Side-chain recognition of SycN by an antibody Fv

Target, the chaperone SycN of Yersinia enterocolitica (residues unprefixed): MSWIEPIISHFCQDLGVPTSSPLSPLIQLEMAQSGTLQLEQHGATLTLWLARSLAWHRCEDAMVKALTLTAAQKSGTLPLRAGWLGESQLVLFVSLDERSLTLPLLHQAFEQLLRLQQEVLAP

Starting Fv (heavy chain H: and light chain L:, each numbered sequentially): VH: QVQLVQSGAEVKKPGASVKVSCKAFGYTSDYSASHWVRQAPGQGLEWVGWIFLFLDKTNYAQKFQGRVTMTRDTSISTAYMELSRLRSDDTAVYYCARTDLMGENPGAFAYWGQGTMVTVSS VL: DIQMTQSPSSVSASVGDRVTIACRASQSISNFLNWYQQRPGKAPQLLIYAASKLESGVPSRFSGSGSGTDFTLTINSLQPEDFATYYCQQVLSYPYTFGGGTKLEIK

In silico complex, binder last:
């Protein structure tokens, strides 16, 4: 946990997220268009959660697309997963092994979550 | 290879504003930070701030807070820096630069534009 | 803010000389230090990142060393194209501050 703290801190700085020392086990970034990113440390795992509230009329189609897109594994992508929080929050997430964590991997994970969200919500 | 091309030189009067553009060519990702650095004639490099292109988030050096605005148009791979209430000591070459967030050298400015001379004279 | 102090501010040297440029940070920056070369009238170019790693395409006569607060850039066997101004930059925390520069002149 402590050895990955500089990686997480640098990632947060790259995104303009204020951090403290020591880092919280749950770090949160709110975004105007993409919702909320959370970084959660638990055990030997770092999980990135990307959550976004949807208008009621978008939820059914988004759920179907998210499940369809995450069921298909693409070459060169991380194993992104989809879920739902309450009635209206689309949650996309990926878990990373702390033992192999690097700053580029963290950026890759976040970019892939953001692009998946865009694809799920595209008309 | 990534190439950054900036808008042309500008001559402005004190009190005016200037907006400099920086367009990226080649294989580029909007998951990138565009940094702005200025250099007054005969002087060193001064960091102005950055914009994270994918999220439209910004961070400005305190010296420029309130006078600088950075924006982007990801559809044309272009970042902008606007500096208002210009003074003669804002005369400088303004560079855009990008980091390779997914490479071995995150935080290093691997790509630079050619620079835009902004002259503020009465 | 982290201040970066470069020395000397200028140096005159001959082709073939070894030149060393120093950079000191006001607090520890680990290895989060870059070196740039700026030729007259041109944009800066990245030479060294992570204090000691050469950017692709940079000649091996350039080397960087140091960690913490004290860093050096060394040019072995100076060439005519090396006459430029050199800047260090810390990238540990915003604002990403630069050193004041070292102008290298041929003599």
């Amino acid at each position: 946990m402590s050895w990955i703290e500089p990686i997480i801190s640098h990632f947060c700085q790259d995104l303009g997220v204020p951090t403290s020392s020591p880092l919280s086990p749950l770090i949160q970034l709110e975004m105007a268009q993409s919702g909320t990113l959370q970084l959660e440390q638990h055990g030997a795992t770092l999980t990135l959660w990307l959550a976004r509230s949807l208008a009621w009329h978008r939820c059914e189609d988004a759920m179907v697309k998210a499940l369809t897109l995450t069921a298909a594994q693409k070459s060169g992508t991380l194993p992104l997963r989809a879920g739902w929080l309450g009635e209206s929050q689309l949650v996309l997430f990926v878990s990373l092994d702390e033992r192999s964590l690097t700053l580029p991997l963290l950026h890759q994970a976040f970019e892939q979550l953001l692009r998946l969200q865009q694809e799920v919500l595209a008309p | 290879q990534v190439q950054l091309v900036q808008s042309g030189a500008e001559v402005k009067k004190p009190g005016a504003s200037v907006k400099v553009s920086c367009k990226a060519f080649g294989y580029t990702s909007d998951y990138s930070a565009s940094h702005w650095v200025r250099q007054a004639p005969g002087q060193g490099l001064e960091w102005v701030g950055w914009i994270f292109l994918f999220l439209d988030k910004t961070n400005y050096a305190q010296k420029f807070q309130g006078r600088v605005t950075m924006t982007r148009d990801t559809s044309i791979s272009t970042a902008y820096m606007e500096l208002s209430r210009l003074r003669s000591d804002d005369t400088a070459v303004y560079y855009c630069a990008r980091t390779d967030l997914m490479g071995e050298n995150p935080g290093a400015f691997a790509y630079w534009g050619q620079g835009t001379m902004v002259t503020v004279s009465s | 803010d982290i201040q970066m102090t470069q020395s000397p501010s200028s140096v005159s040297a001959s082709v073939g000389d070894r030149v060393t440029i120093a950079c000191r940070a006001s607090q520890s920056i680990s290895n989060f230090l870059n070196w740039y070369q700026q030729r007259p009238g041109k944009a800066p170019q990245l030479l060294i990142y992570a204090a000691s790693k050469l950017e692709s395409g940079v000649p091996s006569r350039f080397s960087g060393s140091g960690s913490g607060t004290d860093f050096t850039l060394t040019i072995n066997s100076l060439q005519p194209e090396d006459f430029a101004t050199y800047y260090c930059q810390q990238v540990l925390s915003y604002p990403y501050t630069f050193g004041g520069g070292t102008k290298l002149e041929i003599k």

Every structure here was predicted, and every binding outcome was inferred from those models rather than measured.

1. The first candidate combined H:Y31S and H:F54W. H:Y31 had hydrogen-bonded to H107 and lain against H107, F110 and E111, while H:F54 had covered L114, R115 and Q118. Predicted affinity fell sharply, and the starting design remained the current lead. The Fv could not be placed reliably, so neither edit could be judged from its contacts.

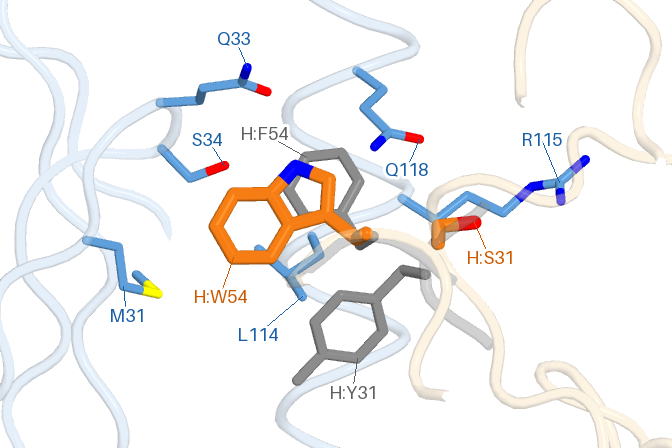
H:Y31S and H:F54W with the binders superimposed, old side chains in gray, new in orange, and target residues including L114, R115 and Q118 in blue. Throughout, dashed lines are the polar contacts of just the one model drawn; the text counts only contacts that most of the models share.

2. H:S29L replaced a CDR-H1 serine that had hydrogen-bonded to E111 and R115. Predicted affinity increased, and the edit was kept. The leucine found no steady partner, but backbone hydrogen bonds appeared from H:M102 to Q108 and from L:V91 to H10, while some other contacts lapsed. Any benefit was probably indirect.

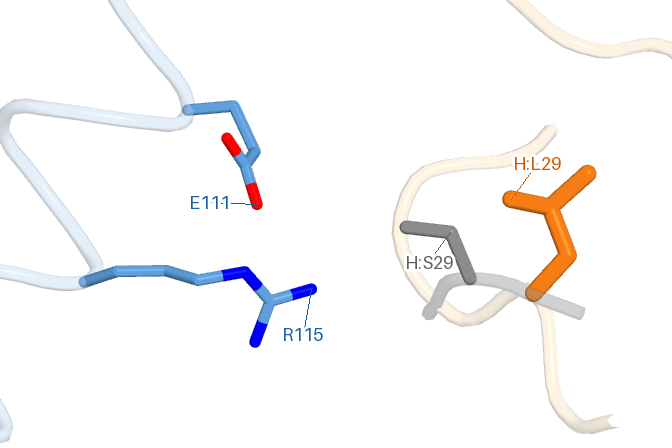
H:S29L beside E111 and R115.

3. H:F54Y altered a CDR-H2 ring resting on L114, and L:S30Y a CDR-L1 serine with no lasting contact. The pair was predicted to improve binding and was carried forward. H:Y54 added a hydrogen bond to Q118, and L:Y30 reached P6. Aromatic rings sit well against proline, although this candidate could not apportion the credit.

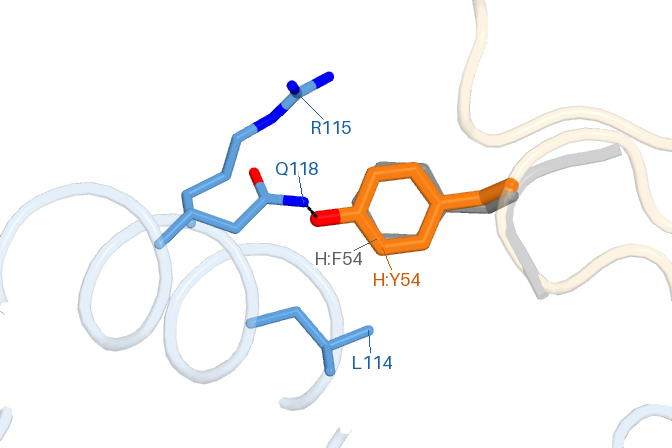
H:F54Y beside L114, R115 and Q118.

4. In CDR-H2, H:F52H replaced a ring lying against L15, and H:K57I a lysine that only grazed it. The result was a predicted gain, and both edits stayed. H:H52 brushed D14, H:I57 took over L15, and H:Y54 met R115. A branched hydrocarbon plausibly suited the target's leucine better than a charged chain had.

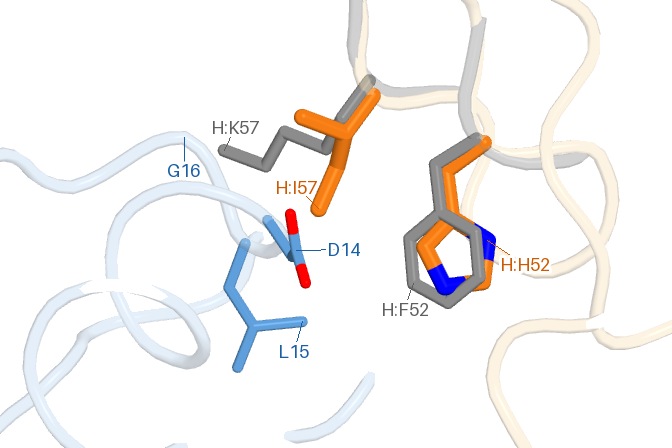
H:F52H and H:K57I near D14, L15 and G16.

5. H:Y31L was paired with H:M102W. The tyrosine had engaged H107, F110 and E111, and the CDR-H3 methionine H107, Q108 and E111. These edits were predicted to destabilize the complex severely and were discarded. The Fv adopted a different pose, with H:L31 on R115 and Q118 and H:W102 on Q112 and R115. Loss of the tyrosine, the bulk of the indole, or both may have dislodged these loops from H107.

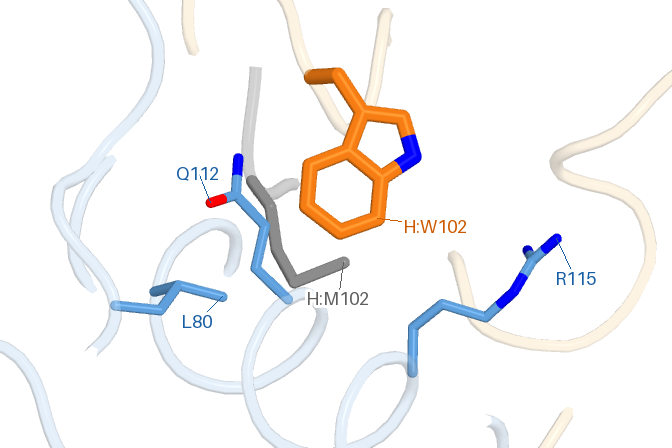
H:M102W near L80, Q112 and R115, with the binders superimposed.

6. H:P106A removed a CDR-H3 proline touching L103 and P104, while L:F32W enlarged a CDR-L1 ring touching H10. Predicted affinity rose, making this candidate the current lead. H:A106 retained only P104, whereas L:W32 spread across P6, I7, H10 and L103. Either the broader ring or a less constrained loop could have been responsible.

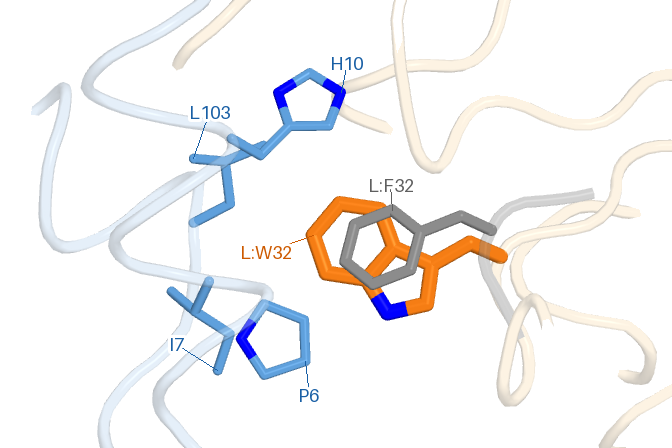
L:F32W among P6, I7, H10 and L103.

7. This candidate carried H:H52F, H:M102L and L:V91S. The histidine had skimmed D14, the methionine had spanned H107, Q108 and E111, and the valine backbone had bonded to H10. Predicted affinity was essentially unchanged, and the current lead stood. H:F52 returned to L15, and H:L102 held H107 and Q108 but not E111. L:S91 preserved the H10 bond, as expected of a main-chain interaction.

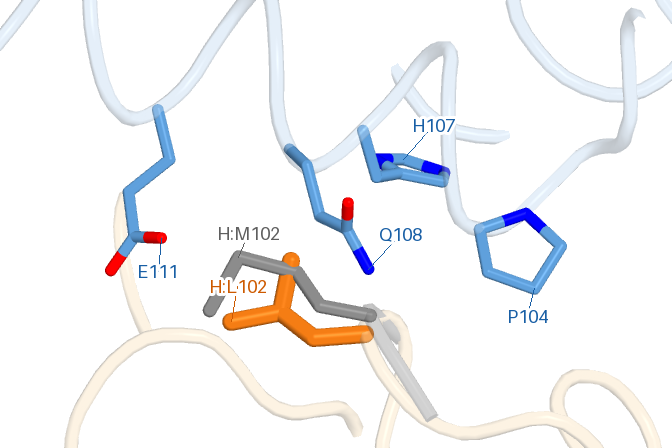
H:M102L beside P104, H107, Q108 and E111.

8. H:G103S gave a side chain to a CDR-H3 glycine at the fringe of P104. With neither a predicted gain nor a loss, it was not retained. The serine remained just as peripheral, suggesting room for a small group but little for it to grip.

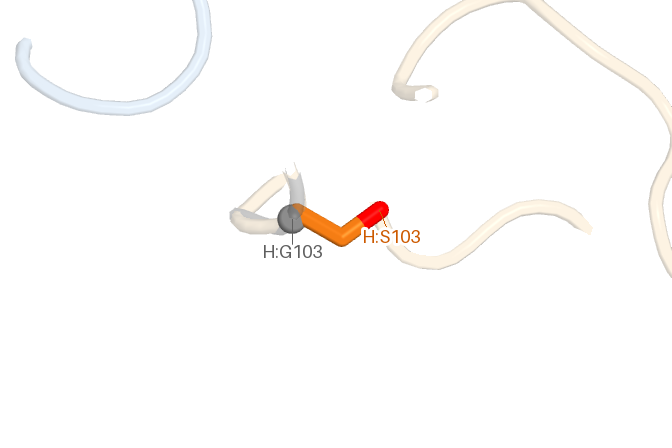
H:G103S, with no target residue near enough to be drawn.

9. L:W32F withdrew the indole that covered P6, I7, H10 and L103. Predicted affinity held steady, and the tryptophan stayed. Phenylalanine made only glancing contact with I7 and H10. The wider footprint thus seemed to add little, pointing to H:P106A as the likelier source of the gain in candidate 6.

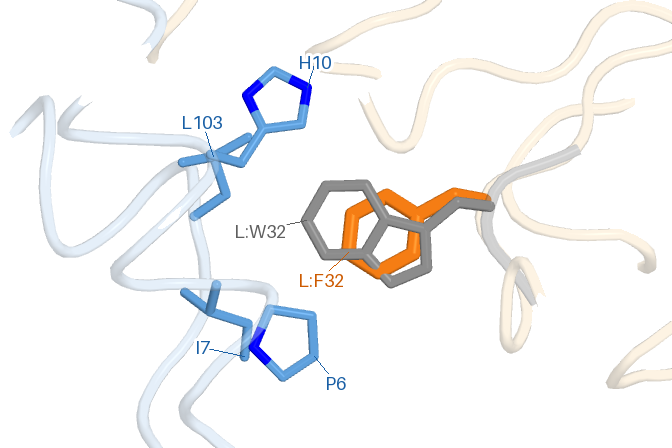
L:W32F among P6, I7, H10 and L103.

10. H:M102H changed the methionine along H107, Q108 and E111, and L:W32M the indole over P6, I7, H10 and L103. A large predicted loss ruled the pair out. H:H102 hydrogen-bonded to E111, L:M32 kept only P6 and H10, and H:D30 came close to the like-charged E111. Burial of a polar ring, repulsion between the acids, or the absence of an aromatic at L:32 might each have contributed.

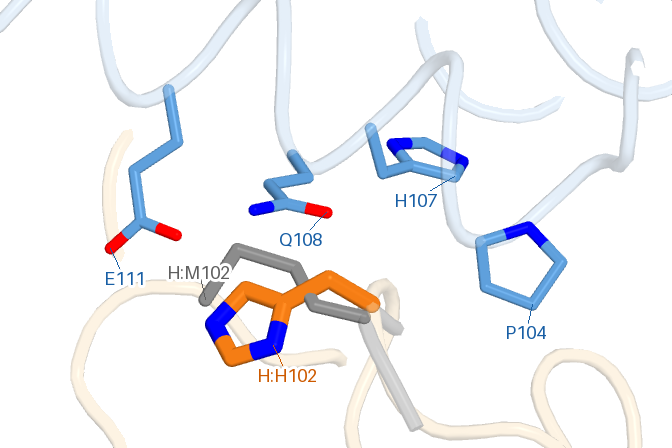
H:M102H beside P104, H107, Q108 and E111.

11. Within CDR-H3, H:L101Q replaced a leucine resting on H107, and H:G103F the glycine bordering P104. Predicted affinity decreased steeply, and neither edit was kept. No dependable pose emerged to explain why. Glutamine may have spoiled a nonpolar contact, or a phenyl ring may not have fitted where serine had.

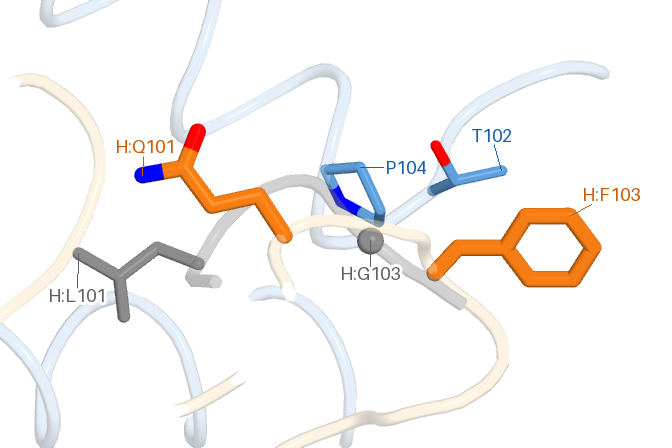
H:L101Q and H:G103F near T102 and P104, with the binders superimposed.

12. H:Y54F removed the hydroxyl that bonded to Q118 from the ring lying on L114. The complex was predicted to be about as stable as before, so the current lead was retained. The ring stayed on L114, although the salt bridge between H:D30 and R115 lapsed. The Q118 bond appeared dispensable, making L:S30Y the more probable contributor in candidate 3.

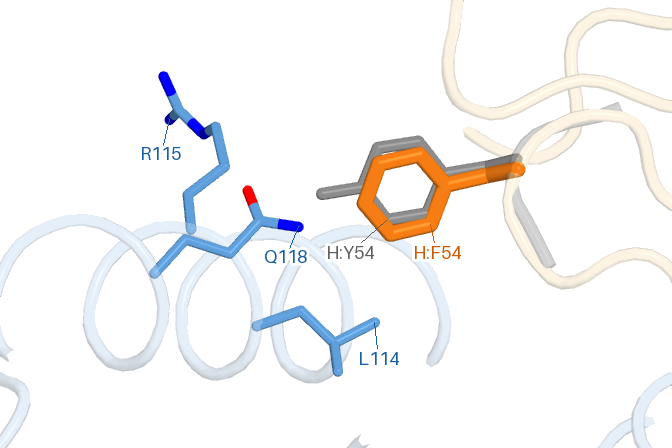
H:Y54F beside L114, R115 and Q118.

13. H:L29S, at a position without a steady partner, accompanied H:M102L, on H107, Q108 and E111, and L:V91S, whose backbone bonded to H10. Predicted affinity scarcely moved, and none was adopted. H:S29 merely grazed E111, H:L102 lost E111 and the backbone bond to Q108, and L:S91 kept its bond. In this setting, leucine at H:29 did not seem essential.

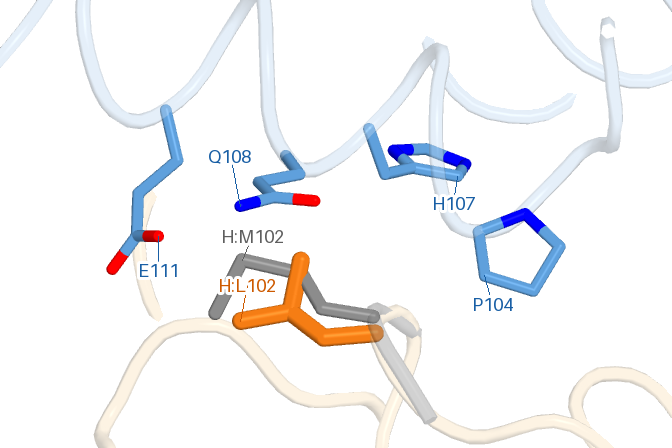
H:M102L near P104, H107, Q108 and E111.

14. H:A33L and H:G107T enlarged residues that had made no consistent contact, while H:M102L again changed the side chain along H107, Q108 and E111. Together they were predicted to stabilize the complex, and all entered the current lead. H:L33 reached D14, H:T107 met H10, and H:L102 preserved the methionine's contacts. H:W50 also gained G16, and L:Y94 gained D14 and a backbone bond to Q13. Filling space along the helix bearing H10 and D14 probably tightened the fit.

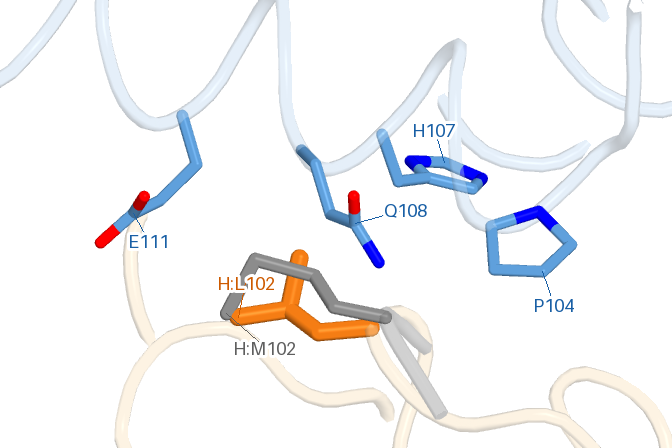
H:M102L with P104, H107, Q108 and E111.

15. H:Y54F and L:W32F trimmed the tyrosine on L114, R115 and Q118 and the tryptophan on P6, I7, H10 and L103. No appreciable change in binding was predicted, and the current lead stood. H:F54 held L114, and L:F32 held P6 and H10. A plain phenyl ring apparently sufficed at both sites at once.

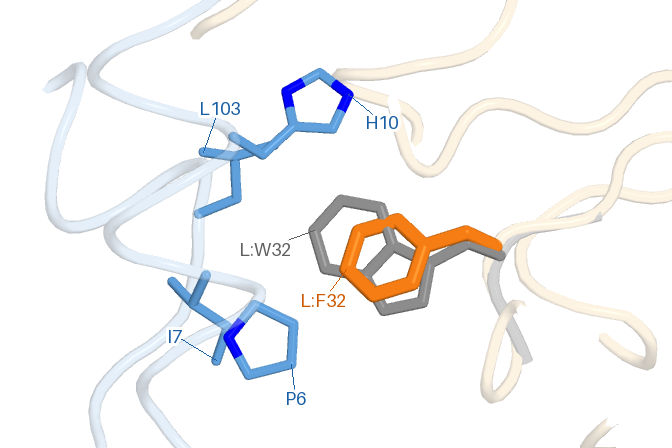
L:W32F near P6, I7, H10 and L103.

16. H:D30T, H:H52F and H:Y54F came together. The aspartate had formed a salt bridge with R115, the histidine had skirted D14 and L15, and the tyrosine had bonded to Q118. Predicted affinity fell slightly, and the edits were dropped. H:T30 hydrogen-bonded to R115 and H:F52 settled against D14 and L15, but the Q118 bond vanished, H:L33 left D14 and H:W50 left G16. The cost may have reflected the missing charge or the disturbed neighbors.

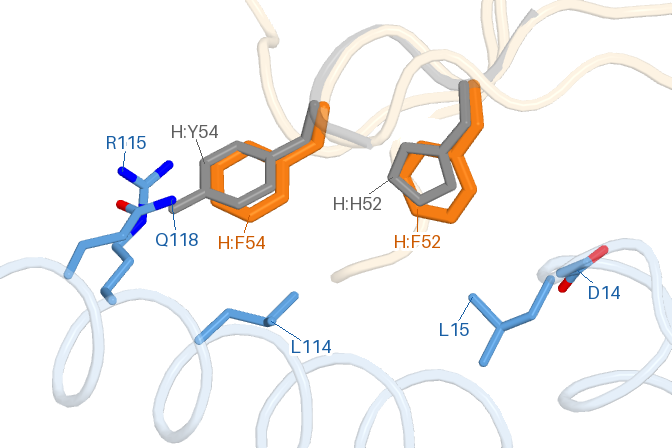
H:H52F and H:Y54F with D14, L15, L114, R115 and Q118.

17. H:D30E lengthened the acid paired with R115, and H:W50L shrank the CDR-H2 side chain covering D14 and G16. The combination was predicted to impair binding and was set aside. H:E30 maintained the salt bridge, but H:L50 hardly reached D14, and H:L102 lost its backbone bond to Q108. Leucine probably could not replace a flat indole against the exposed backbone at G16, though the edits were not separated.

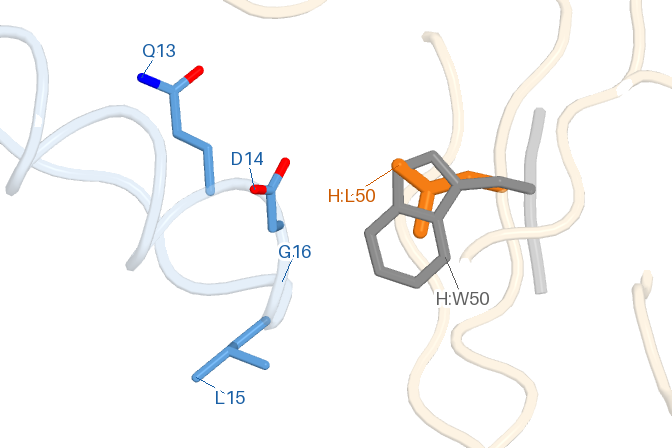
H:W50L beside Q13, D14, L15 and G16.

18. H:L102F changed the leucine along H107, Q108 and E111, and L:S93T a CDR-L3 serine lightly touching H10 and Q13. Predicted affinity stayed level, and neither edit was carried forward. H:F102 reproduced the leucine's contacts, and L:T93 hydrogen-bonded to Q13. That bond may simply have replaced one to water.

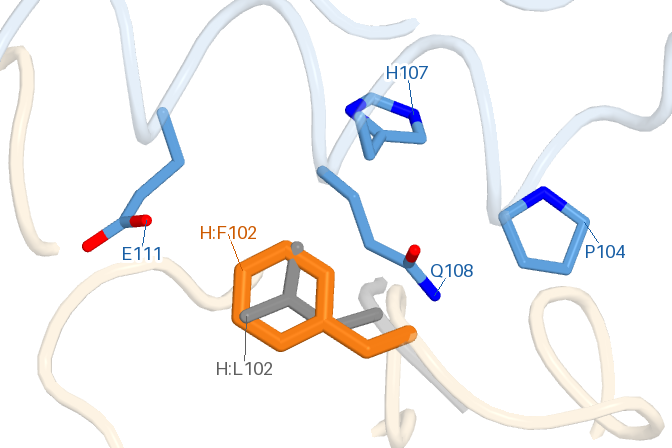
H:L102F beside P104, H107, Q108 and E111.

19. H:Y54F, on L114, R115 and Q118, was combined with H:L102M, on H107, Q108 and E111. The edits had little effect on predicted affinity, leaving the current lead in place. Both residues kept their neighbors, although the Q118 hydrogen bond was gone. Since methionine served as well as leucine, the gain in candidate 14 probably came from H:A33L, H:G107T or both.

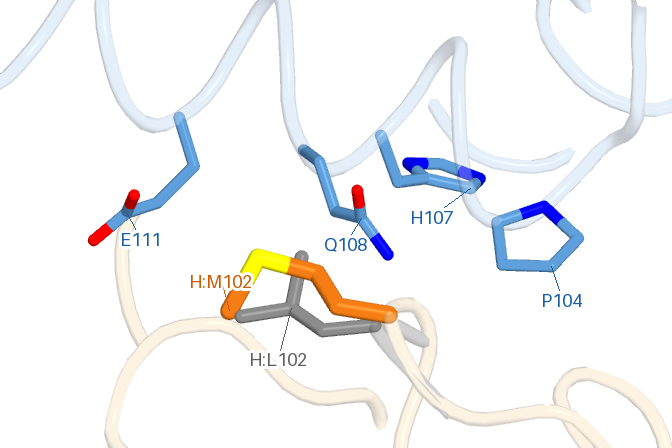
H:L102M beside P104, H107, Q108 and E111.

Candidate 14 was the best overall, with a large predicted gain over the start. It carried H:S29L, H:A33L, H:F52H, H:F54Y, H:K57I, H:M102L, H:P106A, H:G107T, L:S30Y and L:F32W.

Final Fv: VH: QVQLVQSGAEVKKPGASVKVSCKAFGYTLDYSLSHWVRQAPGQGLEWVGWIHLYLDITNYAQKFQGRVTMTRDTSISTAYMELSRLRSDDTAVYYCARTDLLGENATAFAYWGQGTMVTVSS VL: DIQMTQSPSSVSASVGDRVTIACRASQSIYNWLNWYQQRPGKAPQLLIYAASKLESGVPSRFSGSGSGTDFTLTINSLQPEDFATYYCQQVLSYPYTFGGGTKLEIK

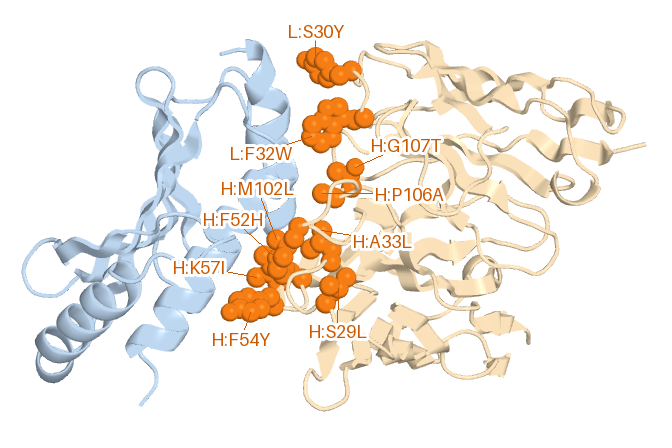
The final complex, with SycN in pale blue, the Fv in pale orange, and side chains that differ from the start as orange spheres.

The predictions favored a binder that covered two helical stretches of SycN with mostly aromatic and aliphatic side chains. Along L103 to Q118, they favored tyrosine at H:31 and leucine at H:101 against H107, with a nonpolar residue at H:102, where methionine, leucine and phenylalanine all served. Either phenylalanine or tyrosine at H:54 covered L114, an acid at H:30 complemented R115, and alanine at H:106 suited the surface near P104.

Along P6 to G16, the preferred designs placed L:Y30 on P6, an aromatic L:32 and H:T107 on H10, H:L33 and the broad H:W50 on D14, and H:I57 on L15. L:V91, L:Y94 and L:Y96 supplied hydrogen bonds to this helix. Extra hydrogen bonds from H:54 or L:93 brought no evident predicted gain.

The models argued against removing the rings at H:31, H:50 or L:32, placing a polar residue at H:101, using histidine or tryptophan at H:102, or putting a large side chain at H:103. Each of these cautions rested on paired edits, so none was established for a single position alone.